The target is the Crinkler effector protein N-terminal domain-containing protein from Phytophthora.

Target sequence: MVKLFCAVVGAGSVFPVDIDLSKTVGDLKKKIKEKKPNYIYFDADLLKLYLARDDGTWLNSQDKDIKALKAKRFPDRIKNLMQEHLLLEETFYLNYDGCFDDDDFAYFDADFTPKGGDIHVLVECPDEPDQFFKHKRKSISSGKL

Starting binder sequence: NSKAEEREADRLMAEIDTLIKAGELSKASLDRIQTLIKQAKKVANKKQKPDLFVLMNAHYWLQKKYDALNQ

Here is the predicted structure of the unmutated complex.
């Protein structure tokens, strides 16, 4: 069981999530929603997660780019960490060593220990999840778009 | 793993990263990335494994994109 510090882009918040690293990215999405159920009122599967790790180094709460996120800005360095090819796959393990032959690699190493002030996960929420579902139902009934 | 293996893993991972950033959606490029990943897995040490897995993850998404375009 470890603490992973998650930063939600646009929300200005950073918070700890307790999780067993033997779990999947999908399990982490559920834990993140449990910590912020009012902000993340939509399906946890709609979350997109990225490692807050740049060139082998975790971002830190004292980093100017993390301070910018807390001020609801979106600096280019953070945008570069949230590209499509860096998306964490929901079915992959956070840290899974010894149960697979050739595929014992994971997003966190086996002896990962969080250091004070480090940020581990960048969280992207979907655009307008309520209005998307609301518009979709109304648009189907009208048929005019 | 030896220091020589660590340097080889670093070299392979740098080449993988370059190919992924180029973003070429061709069978040849994706197969080369896969070959380099297989080689890097043989020599990567414990400290390098998480970084290698990020490159494997990127290859997974790039391959998935190629497959979708070539249905």
């Amino acid at each position: 069981m470890v603490k992973l510090f998650c930063a939600v882009v646009g929300a200005g918040s950073v918070f700890p999530v307790d999780i067993d690293l033997s779990k999947t990215v999908g399990d982490l999405k559920k834990k993140i929603k449990e910590k912020k159920p009012n902000y993340i009122y939509f399906d946890a599967d709609l979350l997109k997660l990225y490692l807050a790790r740049d060139d082998g180094t975790w971002l830190n709460s004292q980093d100017k780019d993390i301070k910018a996120l807390k001020a609801k800005r979106f600096p280019d360095r953070i945008k570069n960490l949230m590209q499509e090819h860096l998306l964490l796959e929901e079915t992959f393990y956070l840290n899974y060593d010894g149960c697979f032959d050739d595929d014992d690699f994971a997003y966190f190493d086996a002896d990962f220990t969080p250091k004070g002030g480090d940020i581990h996960v960048l969280v992207e929420c979907p655009d307008e999840p309520d209005q998307f579902f609301k518009h979709k139902r109304k648009s189907i009934s009208s048929g005019k778009l | 793993n030896s220091k020589a293996e660590e340097r080889e893993a670093d070299r392979l991972m740098a080449e993988i990263d370059t190919l992924i950033k180029a973003g070429e959606l061709s069978k040849a490029s994706l197969d080369r990335i896969q070959t380099l990943i297989k080689q890097a897995k043989k020599v990567a040490n414990k400290k390098q494994k998480p970084d290698l897995f990020v490159l494997m993850n990127a290859h997974y998404w790039l391959q998935k994109k190629y497959d979708a375009l070539n249905q």

All structures and binding effects described here were predicted by computer, and none was measured in a lab.

The first variant carried V54->F in the binder's helix 3, and it underperformed the starting design in silico by a wide margin. The valine had only grazed the target's L51 and L86, and with phenylalanine there the binder could not be placed reliably. Such light contact can suggest room to grow, but the space beside these leucines was probably too small for an aromatic ring.

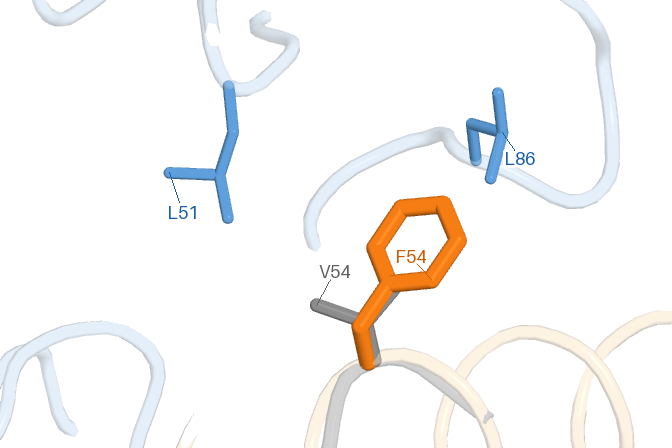
V54->F overlaid on the earlier design's pose, with the old side chain in gray, the new one in orange, and target residues L51 and L86 in blue. The close-ups each come from a single predicted structure, whose polar contacts are dashed; a bond that most other predictions lack is treated as absent in the text.

Y60->R, further along the same helix, was also far inferior by the score. The tyrosine had hydrogen-bonded to the target's E89 and rested against both E89 and F92, whereas the arginine variant gave no dependable complex. Arginine can pair with glutamate, but that prospect apparently did not make up for losing a flat ring beside F92.

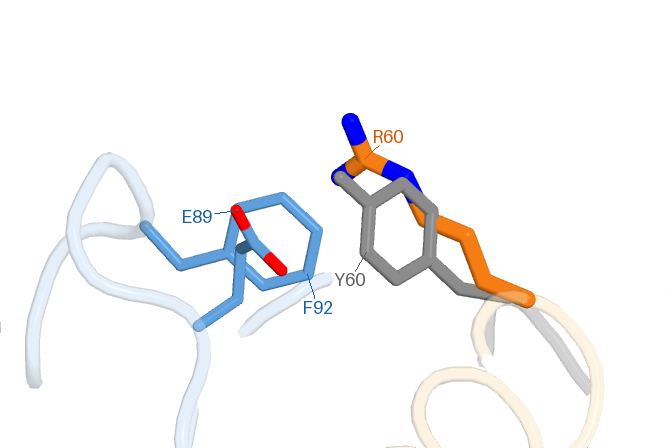
Y60->R shown with target residues E89 and F92.

With N57->S, also in helix 3, the binder greatly outperformed the start in silico, and this variant became the current lead. Asparagine had hydrogen-bonded to the target's L87 backbone and to Y107, which it also leaned on. Serine gave up the backbone bond, kept a bond to Y107 and settled against the target's F92.

The binder shifted as well. Its helix 1 residues D17 and K21 reached the target's H85, with D17 forming a hydrogen bond, while its Y60 lost contact with the target's E89 and its W61 came off H85. The smaller side chain may have let the binder sit in a way that brought a second helix to bear on the histidine.

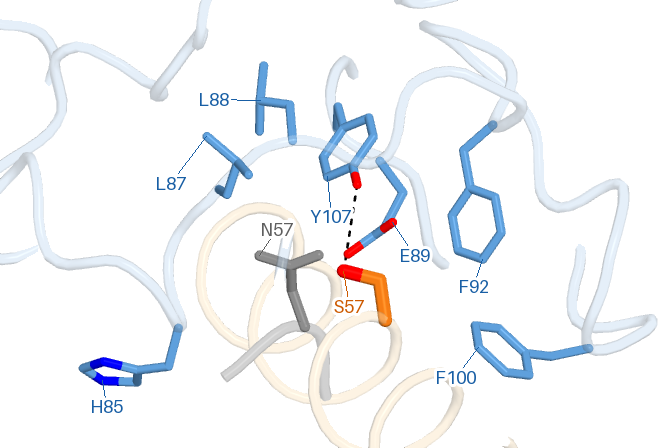
N57->S among target residues including H85, L87, F92 and Y107.

D51->A, in helix 3, performed about the same as the current lead. The aspartate had lain against the target's R53 and formed a salt bridge with it. Alanine made no lasting contact, although the binder's K47 gained one with the target's G56. The salt bridge seemed dispensable, but the swap brought no advantage and was not kept.

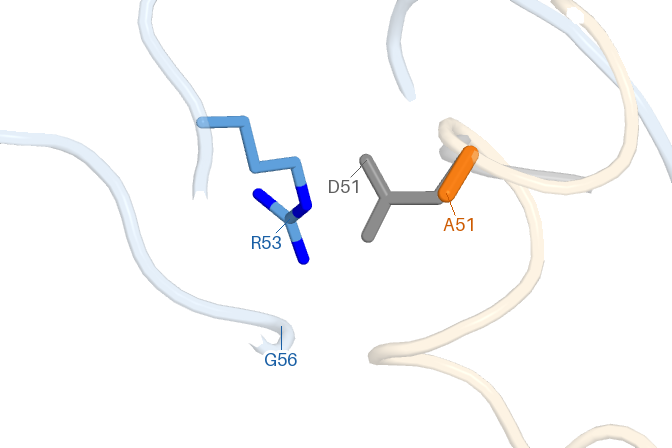
D51->A beside the target's R53 and G56.

Reversing a helix 3 charge with K46->D also left the design level by the score. The lysine's salt bridge to the target's D111 disappeared, the aspartate only brushed the target's D109, and the binder's K49 came to rest on the target's D104. Salt bridges exposed to water often contribute little, which may have been the case here. The current lead kept K46.

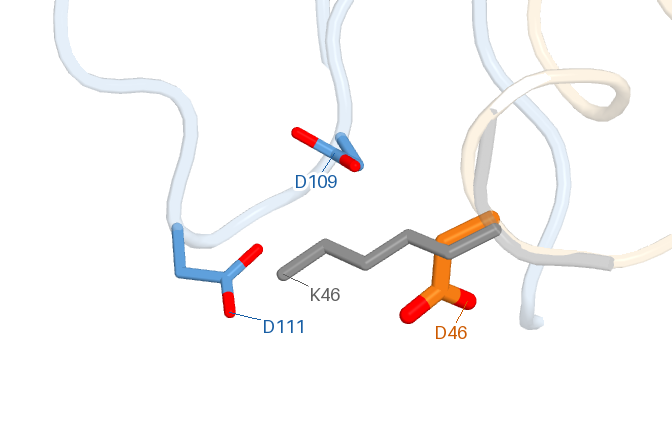
K46->D with the target's D109 and D111.

The variant with D51->L badly underperformed the current lead in silico. Where aspartate had paired with the target's R53, leucine left the binder without a credible placement. Since alanine had lost the same salt bridge harmlessly, the likelier problem was leucine itself, whose branched, nonpolar bulk may have fitted poorly beside the arginine.

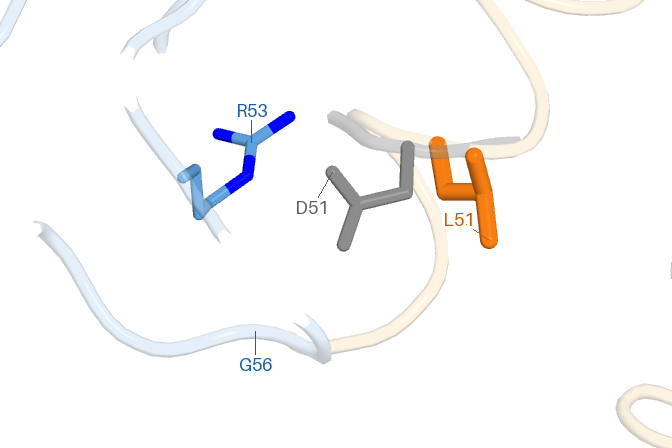
D51->L next to target residues R53 and G56.

V54->I added a single carbon and proved far inferior by the score. In the current lead, the valine nestled among the target's L51, L86 and Y107. Isoleucine touched the same residues, but the binder's D51 no longer lay against the target's R53. Together with the phenylalanine result, this suggested a snug hydrophobic site where even a little extra volume could displace the helix.

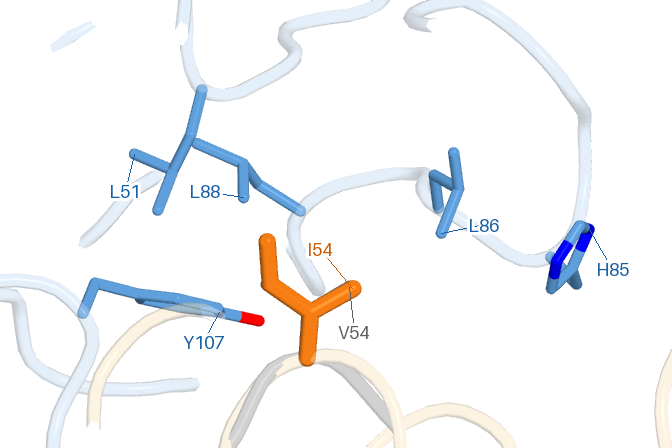
V54->I surrounded by the target's L51, H85, L86, L88 and Y107.

In helix 1, D17->T made no appreciable difference in silico and was not carried forward. Aspartate had both touched and hydrogen-bonded to the target's H85. Threonine kept the contact without the bond, and the binder's I20 lost its own contact with H85. That particular hydrogen bond therefore appeared to matter little.

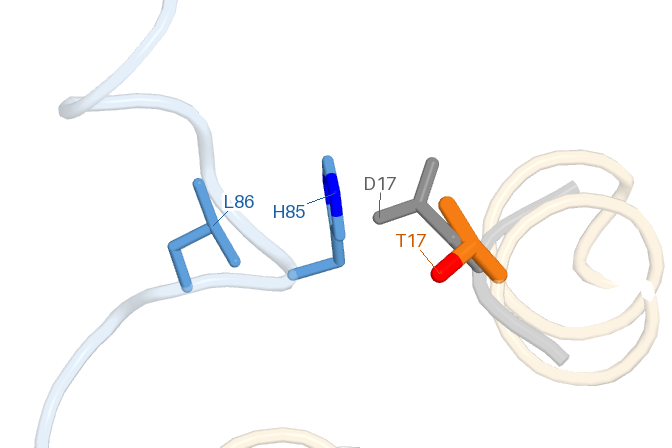
D17->T near target residues H85 and L86.

The next variant combined K41->R in helix 2 with K65->W in helix 3, and it underperformed heavily in silico. Arginine reproduced the lysine's salt bridge to the target's D102 and its contact with F105. At binder position 65, lysine had rested on the target's L145, whereas tryptophan only skimmed S142. The binder's D51 also stopped lying against the target's R53. The contacts cast more suspicion on the tryptophan, but neither swap was tested alone.

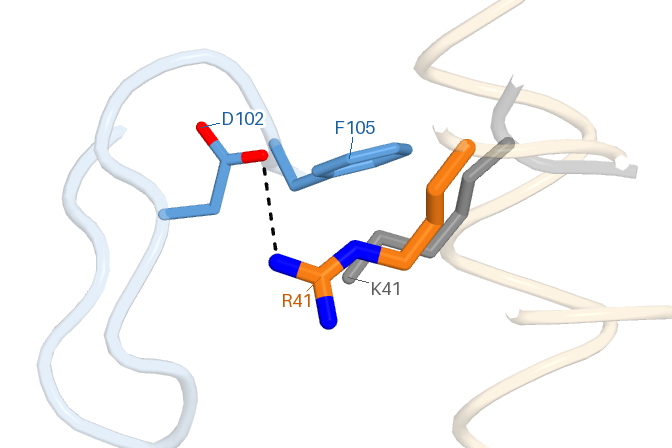
K41->R with the target's D102 and F105.

Pairing K49->G with K65->Q, both in helix 3, gave a design far inferior by the score. The lysines had lain against the target's F105 and L145, respectively, and the variant had no trustworthy bound arrangement. Glycine removes the side chain and tends to destabilize helices, making it a plausible cause, though its effect could not be separated from the glutamine's.

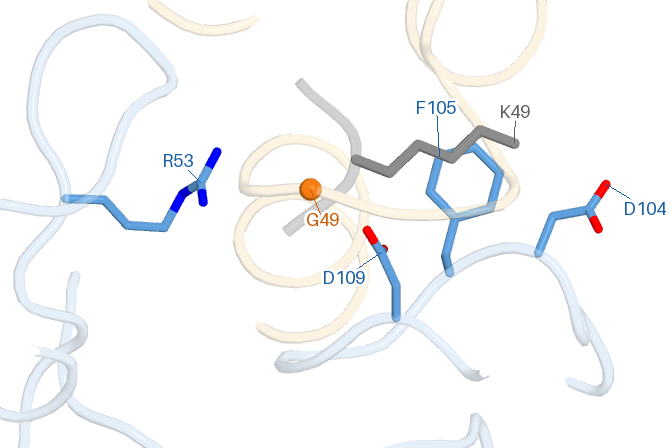
K49->G superimposed on the earlier design's pose, with target residues R53, D104, F105 and D109.

F53->N, in helix 3, underperformed the current lead in silico. The phenylalanine had spread across a largely aromatic target patch made of F92, D97, F100, F105, A106 and Y107. Asparagine reached only F105 and A106, adding a hydrogen bond to the A106 backbone. The binder's K41, K49 and L52 all came away from F105, although its S57 gained a contact with Y107. The new polar bond was apparently a poor trade for that broad nonpolar contact.

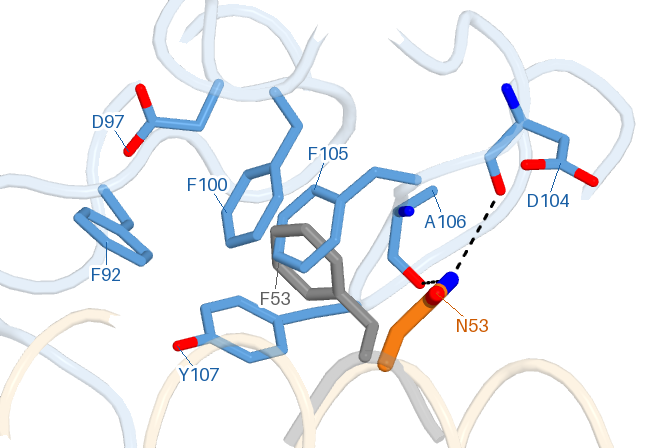
F53->N amid target residues including F92, F100, F105, A106 and Y107.

Trimming a helix 1 side chain with I20->A produced a variant that was superior by the score. It became the current lead, now carrying both S57 and A20. Isoleucine and alanine each touched the target's H85, so the differences lay elsewhere: the binder's K21, K41 and K49 gained close contacts with the target's Q83, D102 and D104, respectively. Less bulk against the histidine may have let the rest of the binder settle closer.

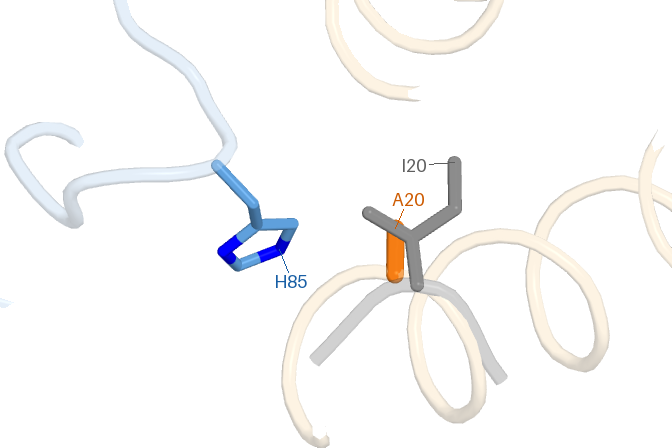
I20->A beside the target's H85.

A20->V and F53->A, made together, came out about even with the new lead in silico, and neither was kept. Valine still touched the target's H85, while alanine at binder position 53 retained only A106 from the patch the ring had covered. The binder's K21 also lost the target's Q83, and its K49 lost both its contact and its salt bridge with the target's D104. The contacts did not explain why so much loss was tolerated, and the result cautioned against calling the binder's F53 essential.

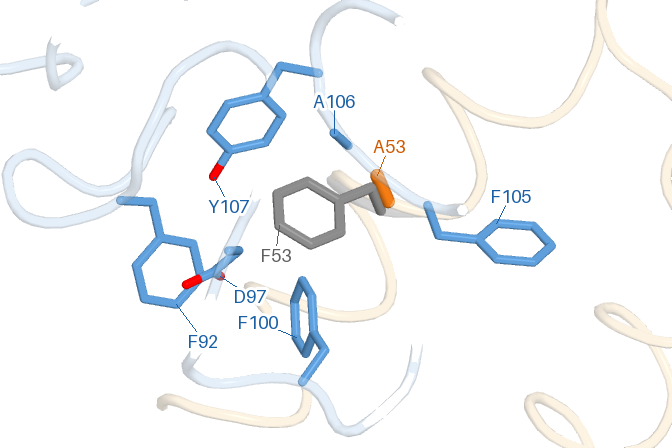
F53->A with target residues F92, D97, F100, F105, A106 and Y107.

D51->R was neither superior nor inferior by the score, so the aspartate stayed. The salt bridge to the target's R53 vanished, and the new arginine found no stable partner. Elsewhere, the binder's D10 came close to the like-charged target residue D55, and its K49 stopped resting on the target's D104. With both alanine and arginine tolerated here, size alone could not explain the leucine result. Perhaps a flexible, charged side chain could turn toward water more easily.

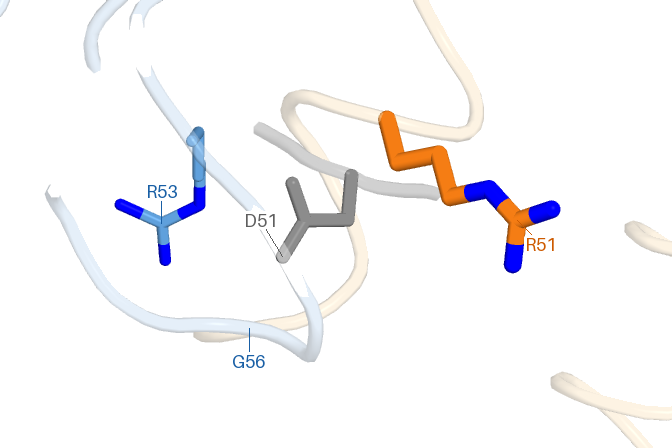
D51->R alongside the target's R53 and G56.

The helix 2 swap K41->M roughly matched the current lead in silico and was not adopted. Methionine lay against the target's D102 and F105 just as lysine had. The binder's S57 gained a contact with the target's Y107, while its K49 parted from the target's D104, salt bridge included. A long, flexible side chain seemed to serve at position 41 even without a charge.

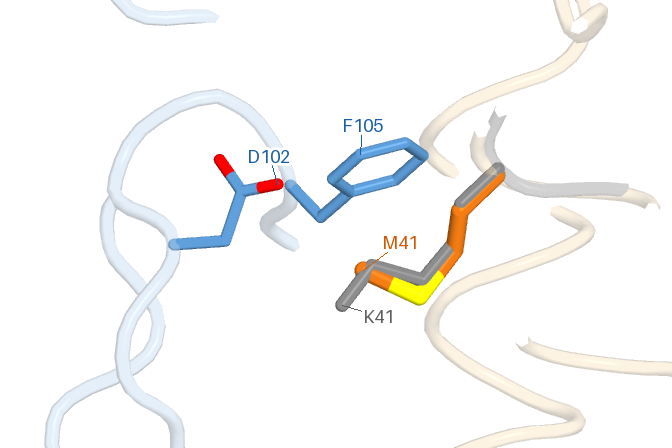
K41->M near target residues D102 and F105.

K47->L, early in helix 3, was inferior by a large margin on the score. The lysine had hydrogen-bonded to the target's R53 through its own backbone, and the leucine variant yielded no reliable complex. Leucine has the same backbone groups, so that contact alone did not account for the drop.

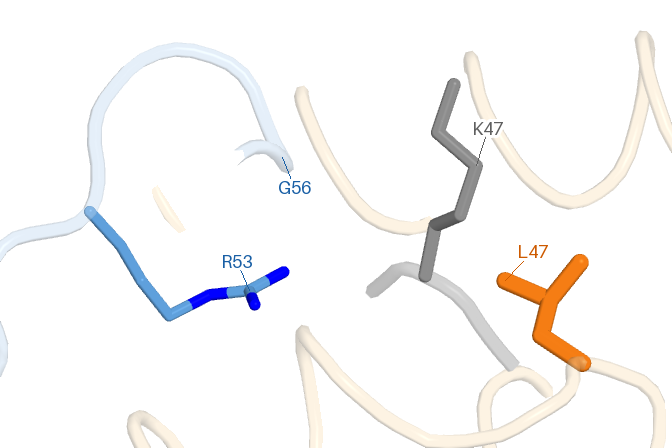
K47->L placed on the earlier design's pose, with the target's R53 and G56.

With D17->S, performance in silico was essentially unchanged, and the current lead stood. Serine kept a hydrogen bond to the target's H85 but no longer lay against it, and the binder's K49 stopped resting on the target's D104. This complemented the threonine variant, suggesting that either kind of contact with the histidine could suffice.

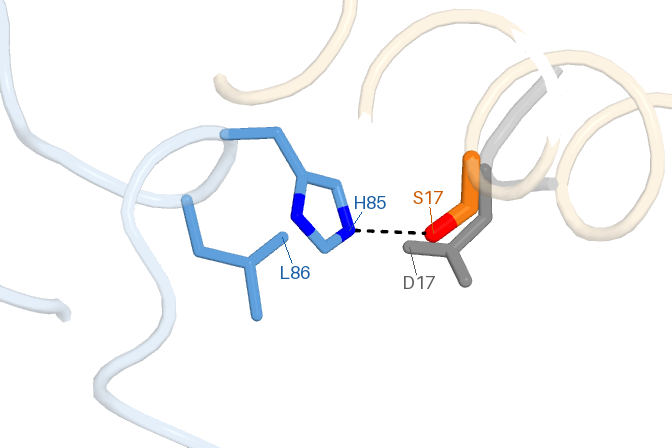
D17->S shown with the target's H85 and L86.

A variant carrying both A20->K and S57->W severely underperformed in silico. Alanine had sat against the target's H85, and serine had touched F92 while hydrogen-bonding to Y107. After the swaps, no convincing placement emerged. Both binder positions had earlier benefited from smaller side chains, so crowding was a reasonable explanation, although either swap or both could have been responsible.

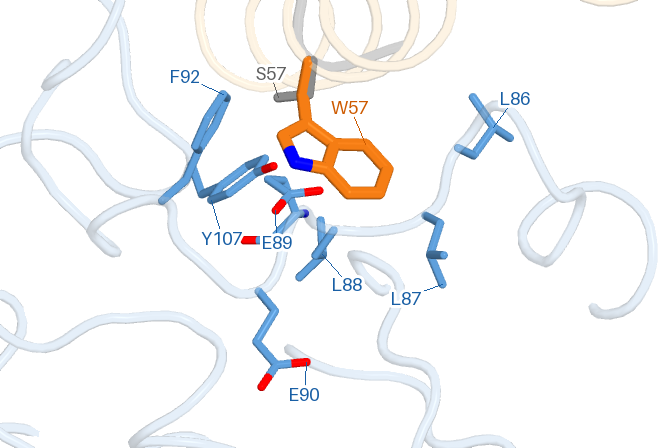
S57->W overlaid on the earlier design's pose, among target residues including L87, E89, F92 and Y107.

W61->R together with K65->N, both in helix 3, outperformed the current lead in silico, and both swaps were kept. Tryptophan had touched and hydrogen-bonded to the target's E89. Arginine formed a salt bridge with E89, lay along L87 and E89, and hydrogen-bonded to the target backbone at H85 and L87. At binder position 65, lysine's salt bridge to the target's E84 was lost, and asparagine made no persistent contact. Arginine's ability to engage a carboxylate and backbone carbonyls at once offered a plausible reason for the gain, but the credit belonged to the pair.

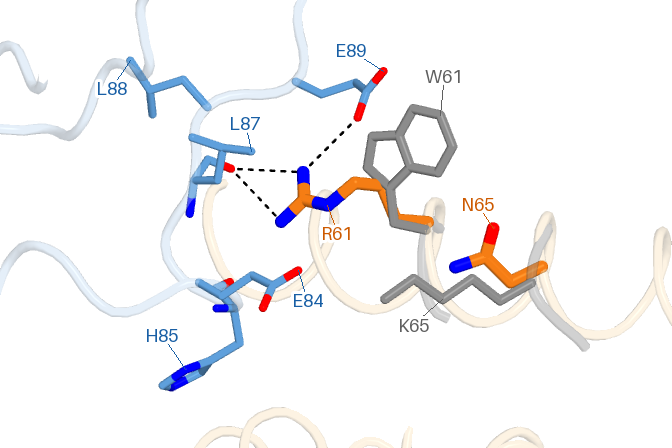
W61->R and K65->N with target residues E84, H85, L87, L88 and E89.

That variant was the best overall. It carried I20->A, N57->S, W61->R and K65->N, was far superior to the start by the score, and had a confidently predicted interface.

Final binder sequence: NSKAEEREADRLMAEIDTLAKAGELSKASLDRIQTLIKQAKKVANKKQKPDLFVLMSAHYRLQKNYDALNQ

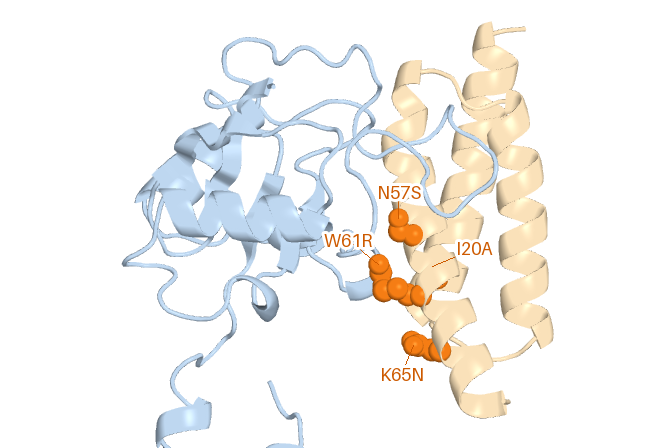
The whole final complex, with the target in pale blue, the binder in pale orange, and the side chains that differ from the start as orange spheres.

Against this target, the predictions favored an interface carried by the binder's helix 3, with side chains closely matched in size to the surface. That meant valine at 54 against the target's L51, L86 and Y107, a small hydrogen-bonding serine at 57 beside F92 and Y107, and tyrosine at 60 against E89 and F92. Phenylalanine at binder position 53 covered the aromatic patch and was preferred to asparagine, though alanine was tolerated alongside A20->V. Arginine at 61, introduced with asparagine at 65, suited the target's E89 and nearby backbone. In helix 1, the predictions preferred alanine to isoleucine at 20, facing the target's H85, while aspartate, threonine and serine all served at 17.

Individual charges at binder positions 41, 46 and 51 mattered little to predicted binding. The swaps to avoid, by these predictions, were larger residues at 54, arginine at 60, and leucine at 47 or 51. The same went for K41->R with K65->W, K49->G with K65->Q, and A20->K with S57->W, each judged only as a pair.